Substitutions in an antibody Fv against a DUF4258 domain-containing protein from Alphaproteobacteria

Target sequence: MKPIVFAPQAPFKIAQRRLWSTWVERCVRQPDWIENDPTDPTVERRFAVIPEHDARVLRVAVRETEREFFVISAFFDRGARKRHAAKHL

Starting Fv: VH: QVQLVESGGGVVQPGRSLRLSCASSGFKVINSSIHWVRQPPGKGLEWVAFIKIGRGGKYYSDSVKGRFTISRDNSKNTVYLQMNSLRAEDTALYYCARLVPDRFGSIALDYWGQGTLVTVSS VL: EIVLTQSPSSLSASVQDRVTITCRASQVVNKFTAWFQQKPGKAPKLLIYAASNLESGVPSRFRGSGSGTDFTLTISSLQPEDFATYYCQQYGTPSATFGGGTKVDIK

The predicted pose of the binder on its target:
């Protein structure tokens, strides 16, 4: 398995770091869906519904390289479910 | 040492099908984006299709969308281009090429094969 | 889709001349551009990536510049082995498109 490496400026919450890290890893390795980043062709937005956090959608910006998944950002995206549903009508 | 070798070109009639292969060594095709680029005799380069690293998907130029299908067989370390409903304007030398970004996204098509010629004529 | 307009389509120059080739994108591609050299009967060879980064093993007389929509390849002192056709490429969208090419001939 490719390692997951966080960018130095990647945002996180200290109080929830282990749960957040577990959710990010799940999103990177087993995304529910993937979109291209609109401004960087080497970056993907990976999305996962997190049942244990009120079914909120986690969005992870990641660059997959030959050797790693390089995580650029991660946060809960309130609009992601609606945008995804609209694309698949 | 990175190497890509195209094969499967030939002379075919319009409307027929052909499958090109891009056999790769020195890297795993799942860990790269693989592009097909064609060049009609005496003309410039034209991007045809690519399969993105990992789960990133498949993309086609408008000129081939619906007729060509790109695929990857990781066990054979090979990328394929299935070309259906061939037309005279598909006549070209077909290259495969590798794209591998670094963690900062700084890379382009760095290795190319030698090409395989497809001639579509009646 | 993004169209790349390359200028000139051909040029003639003498050995030691400074050569400049331009590439204009129909939309902003930031620095996601590359330059290739192709000699007859050969596969294209990467010269410049990310608009300005010199590929390993490429002579330092080649220089890329630009961002956004306007990009330039400069050869500071043309050599006999630089006879070729040069292509710009954008990879800033899933549709990785090429310019029409610039043929460089010696006078």
């Amino acid at each position: 398995m490719k390692p997951i490496v966080f960018a130095p400026q990647a945002p996180f919450k200290i109080a929830q770091r282990r749960l957040w890290s577990t959710w990010v890893e799940r999103c990177v390795r087993q995304p529910d869906w993937i979109e291209n980043d609109p401004t960087d062709p080497t970056v993907e937005r990976r999305f996962a519904v997190i049942p244990e956090h009120d079914a909120r959608v986690l969005r992870v910006a990641v660059r997959e390289t030959e050797r790693e998944f390089f995580v650029i950002s991660a946060f809960f995206d309130r609009g992601a479910r609606k945008r995804h549903a609209a694309k698949h009508l | 040492q990175v190497q890509l070798v195209e094969s499967g070109g030939g002379v075919v009639q319009p409307g027929r099908s052909l499958r090109l292969s891009c056999a790769s060594s020195g890297f795993k095709v799942i860990n790269s984006s693989i592009h097909w680029v064609r060049q009609p005799p005496g003309k410039g380069l034209e991007w045809v299709a690519f399969i993105k690293i990992g789960r990133g998907g498949k993309y086609y130029s408008d000129s081939v969308k619906g007729r060509f299908t790109i695929s990857r067989d990781n066990s054979k370390n090979t990328v394929y281009l299935q070309m259906n409903s061939l037309r005279a304007e598909d006549t070209a030398l077909y290259y495969c090429a590798r794209l591998v970004p670094d963690r900062f996204g700084s890379i382009a098509l760095d290795y190319w094969g030698q090409g395989t010629l497809v001639t579509v004529s009646s | 889709e993004i169209v790349l307009t390359q200028s000139p389509s051909s040029l003639s120059a003498s050995v030691q001349d400074r050569v400049t080739i331009t590439c204009r994108a129909s939309q902003v591609v930031n620095k996601f551009t590359a330059w290739f050299q192709q000699k007859p009967g050969k596969a294209p060879k990467l010269l410049i990536y990310a608009a300005s980064n010199l590929e390993s093993g490429v002579p330092s007389r080649f220089r890329g510049s630009g961002s956004g929509t306007d990009f330039t390849l400069t050869i500071s002192s043309l050599q006999p082995e630089d006879f070729a056709t040069y292509y710009c490429q954008q990879y800033g969208t899933p549709s990785a498109t090429f310019g029409g090419g610039t043929k460089v001939d010696i006078k």

H: marks the binder's heavy chain and L: its light chain, and residues without a prefix are the target's. Numbering runs sequentially along each chain and follows no antibody scheme. All structures and outcomes here come from computation, so they are plausible but have not been measured.

The site combines strands and loops and is rich in acidic residues. On the strands, H:Lys52 and H:Tyr59 hydrogen-bond to Asn36, H:Lys52 forms a salt bridge with Glu44, and H:Ile53 rests on Glu64 and Thr65. H:Arg103 pairs with Glu68, lies against Phe70 and hydrogen-bonds through its backbone to Arg63. On the loops, H:Asn31 hydrogen-bonds to Lys2 and leans on Glu66, H:Pro101 meets Thr42, and L:Phe32 covers Asp40 and Pro41. Each round modifies the current lead, initially this Fv, and is compared with it.

Round 1. Is the H:Ser106→Pro variant predicted to bind worse than the current lead?

Result: Yes, far worse. This CDR-H3 serine has no lasting contact with the target, yet with proline the complex cannot be modelled reliably. Proline restricts the backbone, which may disturb the loop in this design.

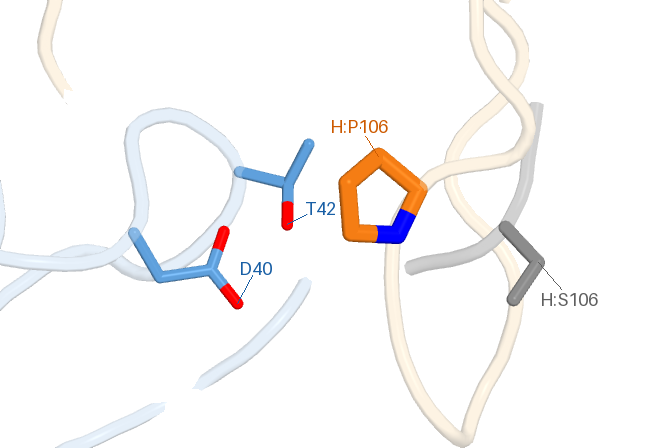
H:Ser106→Pro near Asp40 and Thr42, with the old side chain gray, the new one orange and target residues blue. Here and below, any dashes link polar atoms that lie close in one sampled model; a bond that most other predictions lack is treated as absent in the text.

Round 2. Are H:Gly54→Asn and H:Arg55→Lys together expected to increase affinity?

Result: No; a large decrease is expected. In CDR-H2, H:Gly54 grazes Glu64, while H:Arg55 brushes a patch that includes Pro31, Ile34 and Glu44. The variant has no dependable placement. Lysine keeps the charge, so the cause may be arginine's lost shape, a side chain replacing glycine, or both.

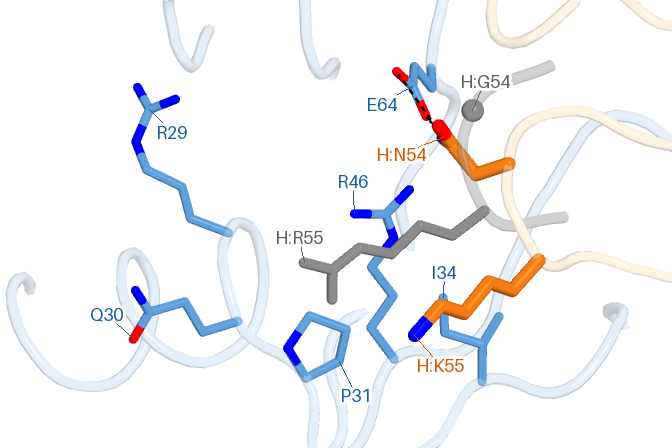
H:Gly54→Asn and H:Arg55→Lys with Pro31, Ile34 and Glu64.

Round 3. By your best estimate, does H:Val100→Tyr strengthen, weaken or preserve binding?

Result: Weakens, by this estimate. The CDR-H3 valine only skims Glu66, whereas tyrosine packs against it. That added contact does not explain the decline, though the larger ring might be awkward to fit at the base of the loop.

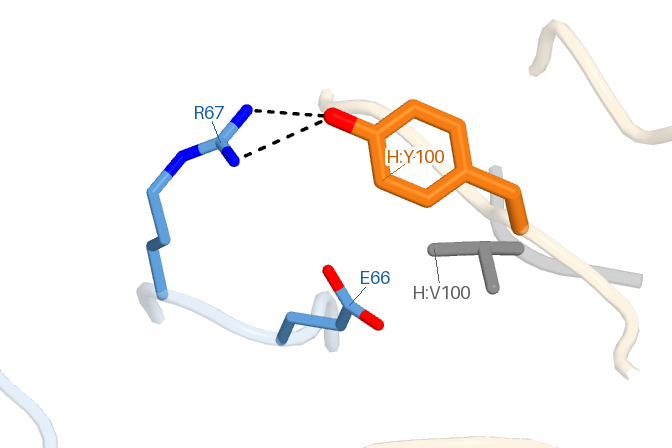
H:Val100→Tyr beside Glu66 and Arg67.

Round 4. Should I expect H:Ile53→His to boost binding?

Result: No, expect a steep decline. The CDR-H2 isoleucine lies against Glu64 and Thr65, and with histidine the binding mode becomes uncertain. A flat, polar ring is probably a poor replacement for an aliphatic group packed against this strand.

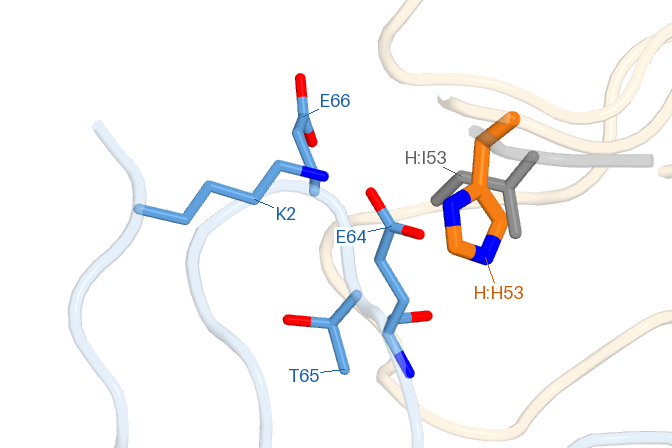
H:Ile53→His, overlaid on the earlier design's pose, with Glu64 and Thr65.

Round 5. Is the H:Gly105→Ser variant predicted to bind worse than the current lead?

Result: Yes, it is worse. This CDR-H3 glycine lightly touches Thr42 and Arg63, and the serine variant cannot be positioned with confidence. There may be little room here, or the loop may need backbone angles that glycine adopts most easily.

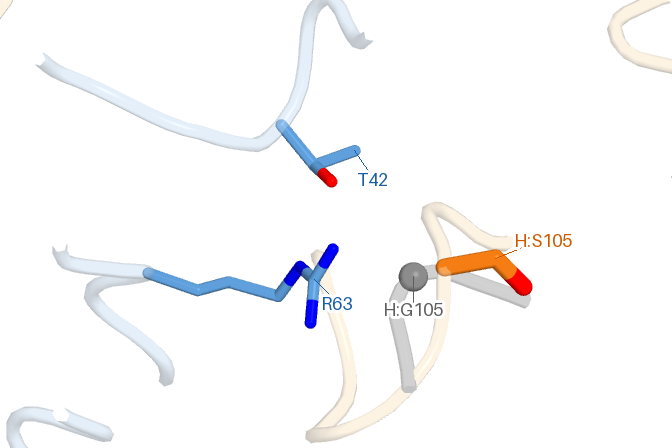
H:Gly105→Ser near Thr42 and Arg63.

Round 6. Is combining H:Arg55→Tyr, H:Gly56→Met and H:Asp102→Glu expected to increase affinity?

Result: No; a large decrease is expected. All three original residues make only glancing contacts: H:Arg55 around Pro31 and Ile34, H:Gly56 with Glu44, and H:Asp102 with Arg63 and Thr65. No reliable complex emerges. Added bulk and the loss of positive charge near glutamates could both contribute.

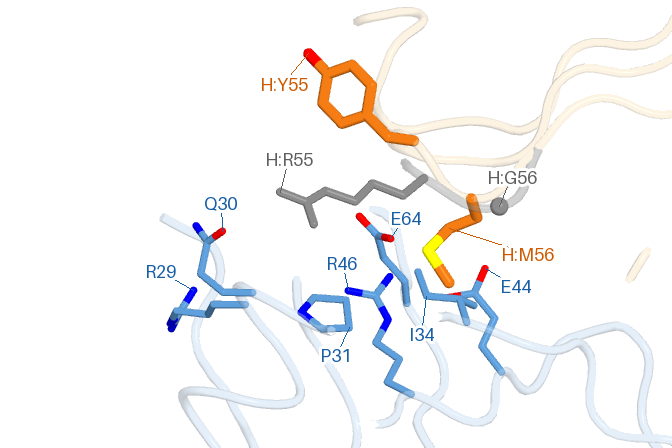
H:Arg55→Tyr and H:Gly56→Met, overlaid on the earlier design's pose, with Pro31, Ile34 and Glu44.

Round 7. Would you estimate that H:Gly105→Thr strengthens, weakens or preserves binding?

Result: Weakens, by this estimate. Like serine, threonine leaves the complex poorly defined. Two small side chains giving the same outcome suggests that glycine suits the spot beside Thr42 and Arg63 because it has none.

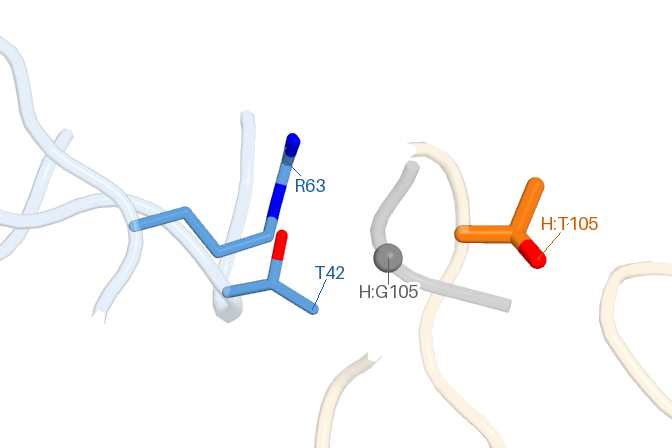
H:Gly105→Thr near Thr42 and Arg63.

Round 8. Should I expect H:Pro101→Ile with L:Phe32→Tyr to boost binding?

Result: Yes, a boost is likely. In CDR-H3, isoleucine keeps proline's contact with Thr42 and also reaches Arg63, whose long side chain offers some nonpolar surface. In CDR-L1, tyrosine covers Asp40 and Pro41 as phenylalanine does. The extra packing is a plausible cause, but the two substitutions are not tested separately. Both enter the current lead.

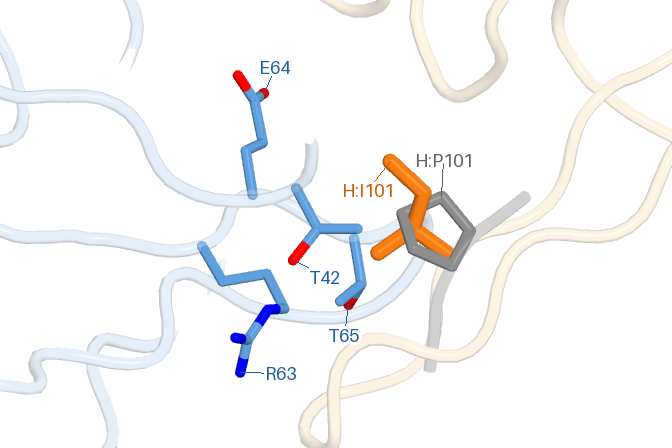
H:Pro101→Ile with Thr42 and Arg63.

Round 9. Is the variant with H:Arg103→Tyr, H:Gly105→Val and L:Gly92→Pro predicted to bind worse than the current lead?

Result: Yes, far worse, and its placement is unreliable. Tyrosine cannot reproduce the H:Arg103 salt bridge with Glu68, and valine fills a position already sensitive to side chains. Proline also stiffens CDR-L3 where glycine grazes Pro41. Any of these could be responsible.

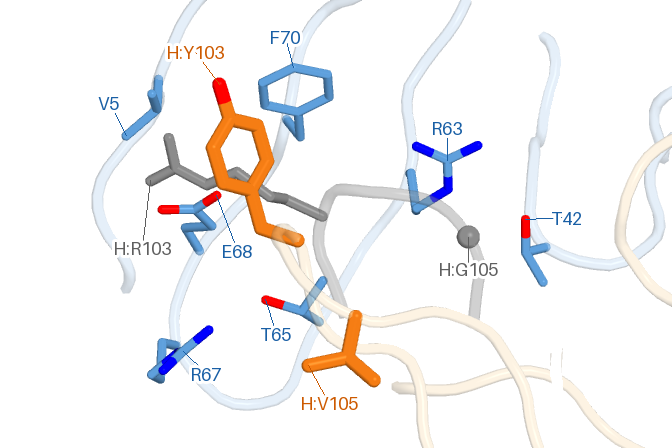
H:Arg103→Tyr and H:Gly105→Val with Thr42, Arg63, Glu68 and Phe70.

Round 10. Is H:Ile107→Ser expected to increase affinity?

Result: No; essentially no change is expected. In the current lead this CDR-H3 isoleucine packs against Thr42, which the shorter serine only brushes. That packing seems to add little at this stage. The lead keeps isoleucine.

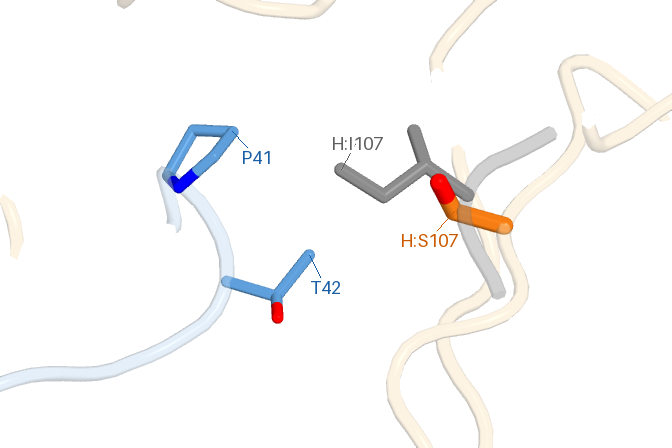
H:Ile107→Ser beside Pro41 and Thr42.

Round 11. By your best estimate, do H:Gly54→Glu, H:Arg55→Trp and H:Gly56→Ser strengthen, weaken or preserve binding?

Result: They weaken it greatly, by this estimate. Tryptophan preserves the packing that H:Arg55 now makes on Pro31 and Ile34, but H:Glu54 brings a negative charge close to Glu64, and H:Ser56 loses the faint contact with Glu44. Repulsion may contribute, as may replacing both glycines.

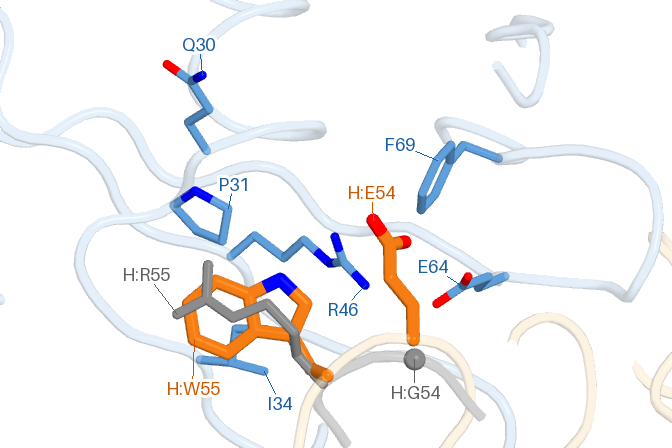
H:Gly54→Glu and H:Arg55→Trp with Pro31, Ile34 and Glu64.

Round 12. Should I expect H:Asn31→Leu, H:Asp102→Gln and H:Arg103→Trp to boost binding?

Result: No, expect a sharp decline. The model finds no convincing arrangement for the complex. Leucine's side chain cannot hydrogen-bond to Lys2 from CDR-H1, and tryptophan has no charge to offer Glu68. Glutamine also neutralizes a residue at the edge of Arg63 and Thr65. The individual costs are unknown.

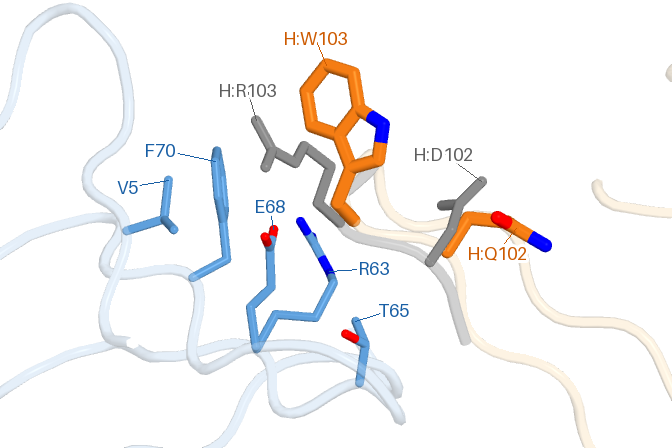
H:Asp102→Gln and H:Arg103→Trp with Arg63, Thr65, Glu68 and Phe70.

Round 13. Is the variant with H:Arg103→Asn, H:Gly105→Arg and L:Tyr32→Phe predicted to bind worse than the current lead?

Result: Yes, much worse. H:Asn103 hydrogen-bonds to Arg63 and Glu68 and still meets Phe70, but the salt bridge is gone. H:Arg105 finds no stable partner, while L:Phe32 keeps the packing on Asp40 and Pro41. The lost charge pair and lost glycine are the likeliest causes.

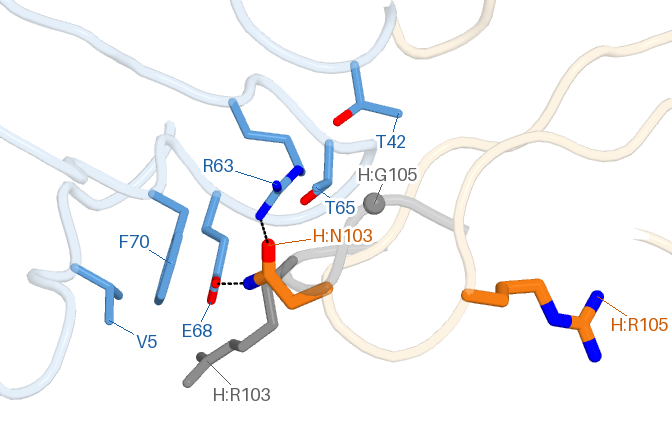
H:Arg103→Asn and H:Gly105→Arg with Thr42, Arg63, Glu68 and Phe70.

Round 14. Is L:Pro94→Phe expected to increase affinity?

Result: Yes, an increase is expected. The CDR-L3 proline hardly reaches Asn36, whereas the phenyl ring packs against it. Nearby, L:Tyr32 gains contact with Thr42 and L:Thr93 hydrogen-bonds to the Asp37 backbone, although H:Arg55 loses its packing on Pro31. The ring appears to seat the light chain more closely, and it joins the current lead.

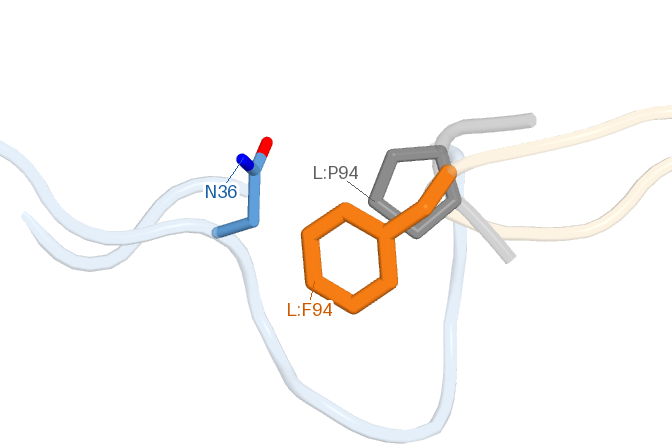
L:Pro94→Phe beside Asn36.

Round 15. Would you estimate that H:Ser32→Tyr, L:Asn30→Lys and L:Thr93→Ser strengthen, weaken or preserve binding?

Result: They strengthen it, by this estimate. H:Tyr32 reaches from CDR-H1 to pack on Glu66, where serine has no steady contact. L:Ser93 keeps the bond to the Asp37 backbone, replaces packing on Asn36 with a hydrogen bond from its own backbone, and rests against Pro38. H:Lys52 also gains packing on Asn36. In CDR-L1, L:Lys30 merely grazes Thr39, while asparagine also brushes Pro41. The credit cannot be divided, and all three are carried forward.

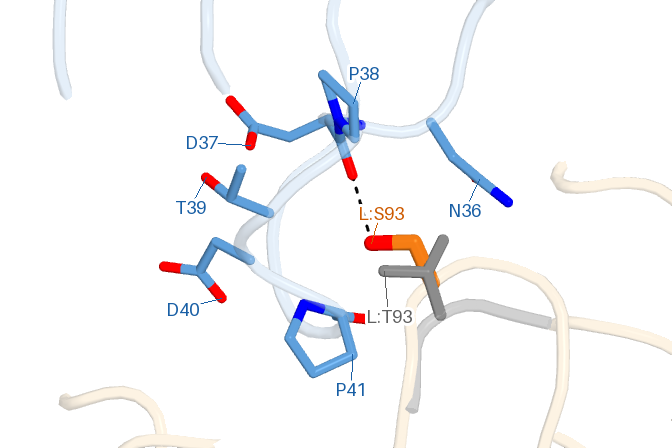
L:Thr93→Ser with Asn36, Asp37 and Pro38.

Round 16. Should I expect H:Asn31→Asp, H:Ile53→Leu and H:Ser106→Pro to boost binding?

Result: No, expect a decline. Locally, aspartate turns the hydrogen bond with Lys2 into a salt bridge, leucine retains Glu64 and Thr65, and proline now packs on Thr42. Elsewhere, H:Lys52 trades its Asn36 packing for a salt bridge with Glu44, and L:Phe94 gains Pro41. However, H:Ile107 loses Pro41 and Thr42, and H:Arg55 approaches the like-charged Arg46. These shifts may outweigh the gains.

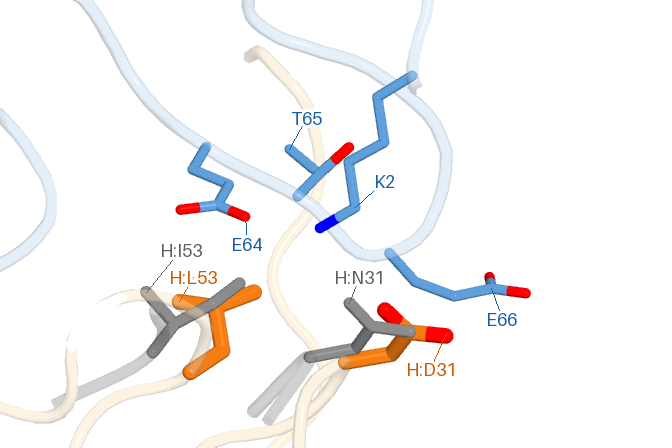
H:Asn31→Asp and H:Ile53→Leu with Lys2, Glu64, Thr65 and Glu66.

Round 17. Is the variant with H:Tyr32→Ala, L:Tyr32→Phe and L:Phe94→Asn predicted to bind worse than the current lead?

Result: Yes, it is worse. H:Ala32 no longer reaches Glu66. L:Phe32 still covers Asp40 and Pro41, but loses Thr42 and the hydrogen bond that tyrosine now makes to Asp40. L:Asn94 only skims Asn36, where the ring packs on both Asn36 and Pro38. H:Lys52, H:Ile107 and L:Ser93 shed contacts too, suggesting that the aromatic residues jointly support their neighbours.

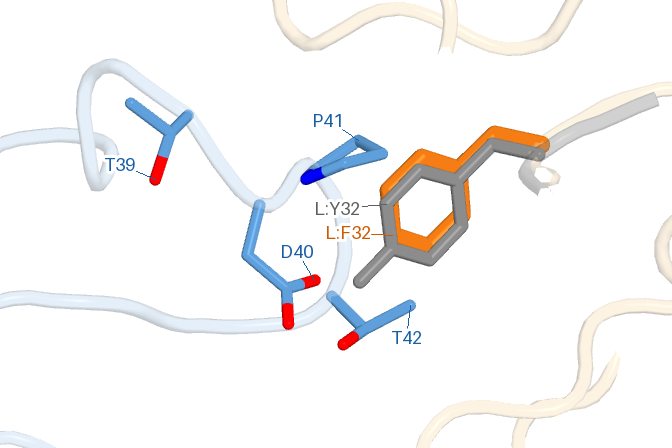
L:Tyr32→Phe with Asp40, Pro41 and Thr42.

Round 18. Are H:Lys52→His, H:Arg103→Tyr and L:Ser93→Trp together expected to increase affinity?

Result: No; a large decrease is expected, with no trustworthy model of the complex. Histidine may be too short to copy lysine's bond to Asn36, tyrosine forfeits the Glu68 salt bridge, and tryptophan could crowd the close fit of serine against Asn36, Asp37 and Pro38.

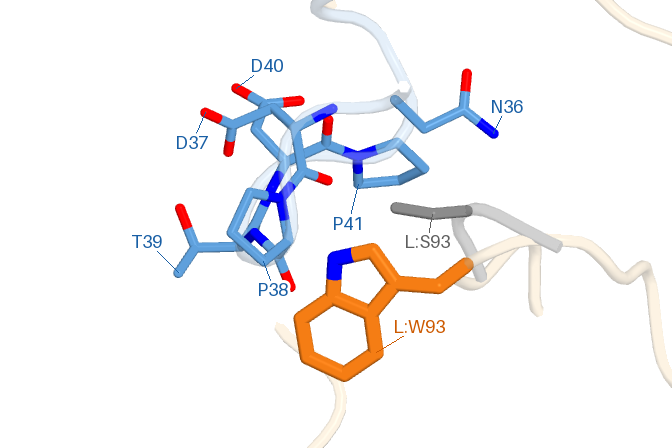
L:Ser93→Trp with Asn36, Asp37 and Pro38.

The best design overall comes from round 15. It carries H:Ser32→Tyr, H:Pro101→Ile, L:Asn30→Lys, L:Phe32→Tyr, L:Thr93→Ser and L:Pro94→Phe, and is predicted to bind far better than the start, with a confidently modelled interface.

Final Fv: VH: QVQLVESGGGVVQPGRSLRLSCASSGFKVINYSIHWVRQPPGKGLEWVAFIKIGRGGKYYSDSVKGRFTISRDNSKNTVYLQMNSLRAEDTALYYCARLVIDRFGSIALDYWGQGTLVTVSS VL: EIVLTQSPSSLSASVQDRVTITCRASQVVKKYTAWFQQKPGKAPKLLIYAASNLESGVPSRFRGSGSGTDFTLTISSLQPEDFATYYCQQYGSFSATFGGGTKVDIK

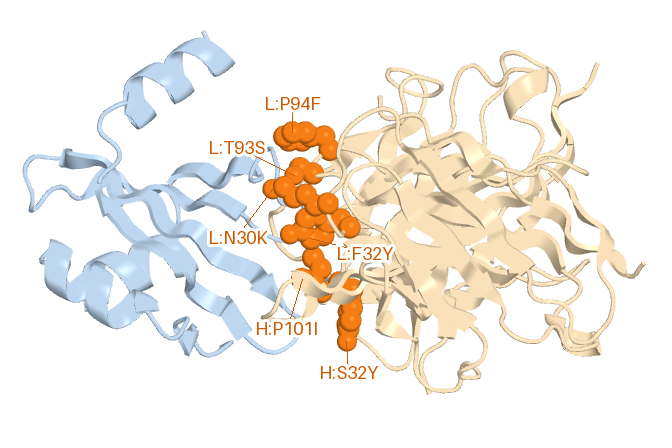
The final complex, with the target pale blue, the binder pale orange and side chains that differ from the start as orange spheres.

Along the target's stretch from Asn36 to Thr42, the predictions favor aromatic packing combined with hydrogen bonds. L:Phe94, the only gain isolated by a single substitution, covers Asn36 and Pro38. Around it they favor a small polar residue at L:93, tyrosine at L:32 for Asp40, and the hydrogen-bond donors H:Lys52 and H:Tyr59 at Asn36.

From Arg63 to Phe70, they favor aliphatic side chains at H:53 and H:101, tyrosine at H:32 against Glu66, and arginine at H:103 for Glu68 and Phe70. Every replacement of that arginine fares far worse, though always alongside other substitutions. At the edges, the best design keeps H:Asn31 bonded to Lys2 and H:Arg55 against Pro31 and Ile34, while H:107 tolerates serine in an earlier lead.

The predictions argue against side chains at H:105, histidine at H:53, tyrosine at H:100 and proline at H:106. On evidence from combined substitutions only, they also disfavor altering the glycine-arginine-glycine segment at H:54 to H:56, including placing an acid next to Glu64.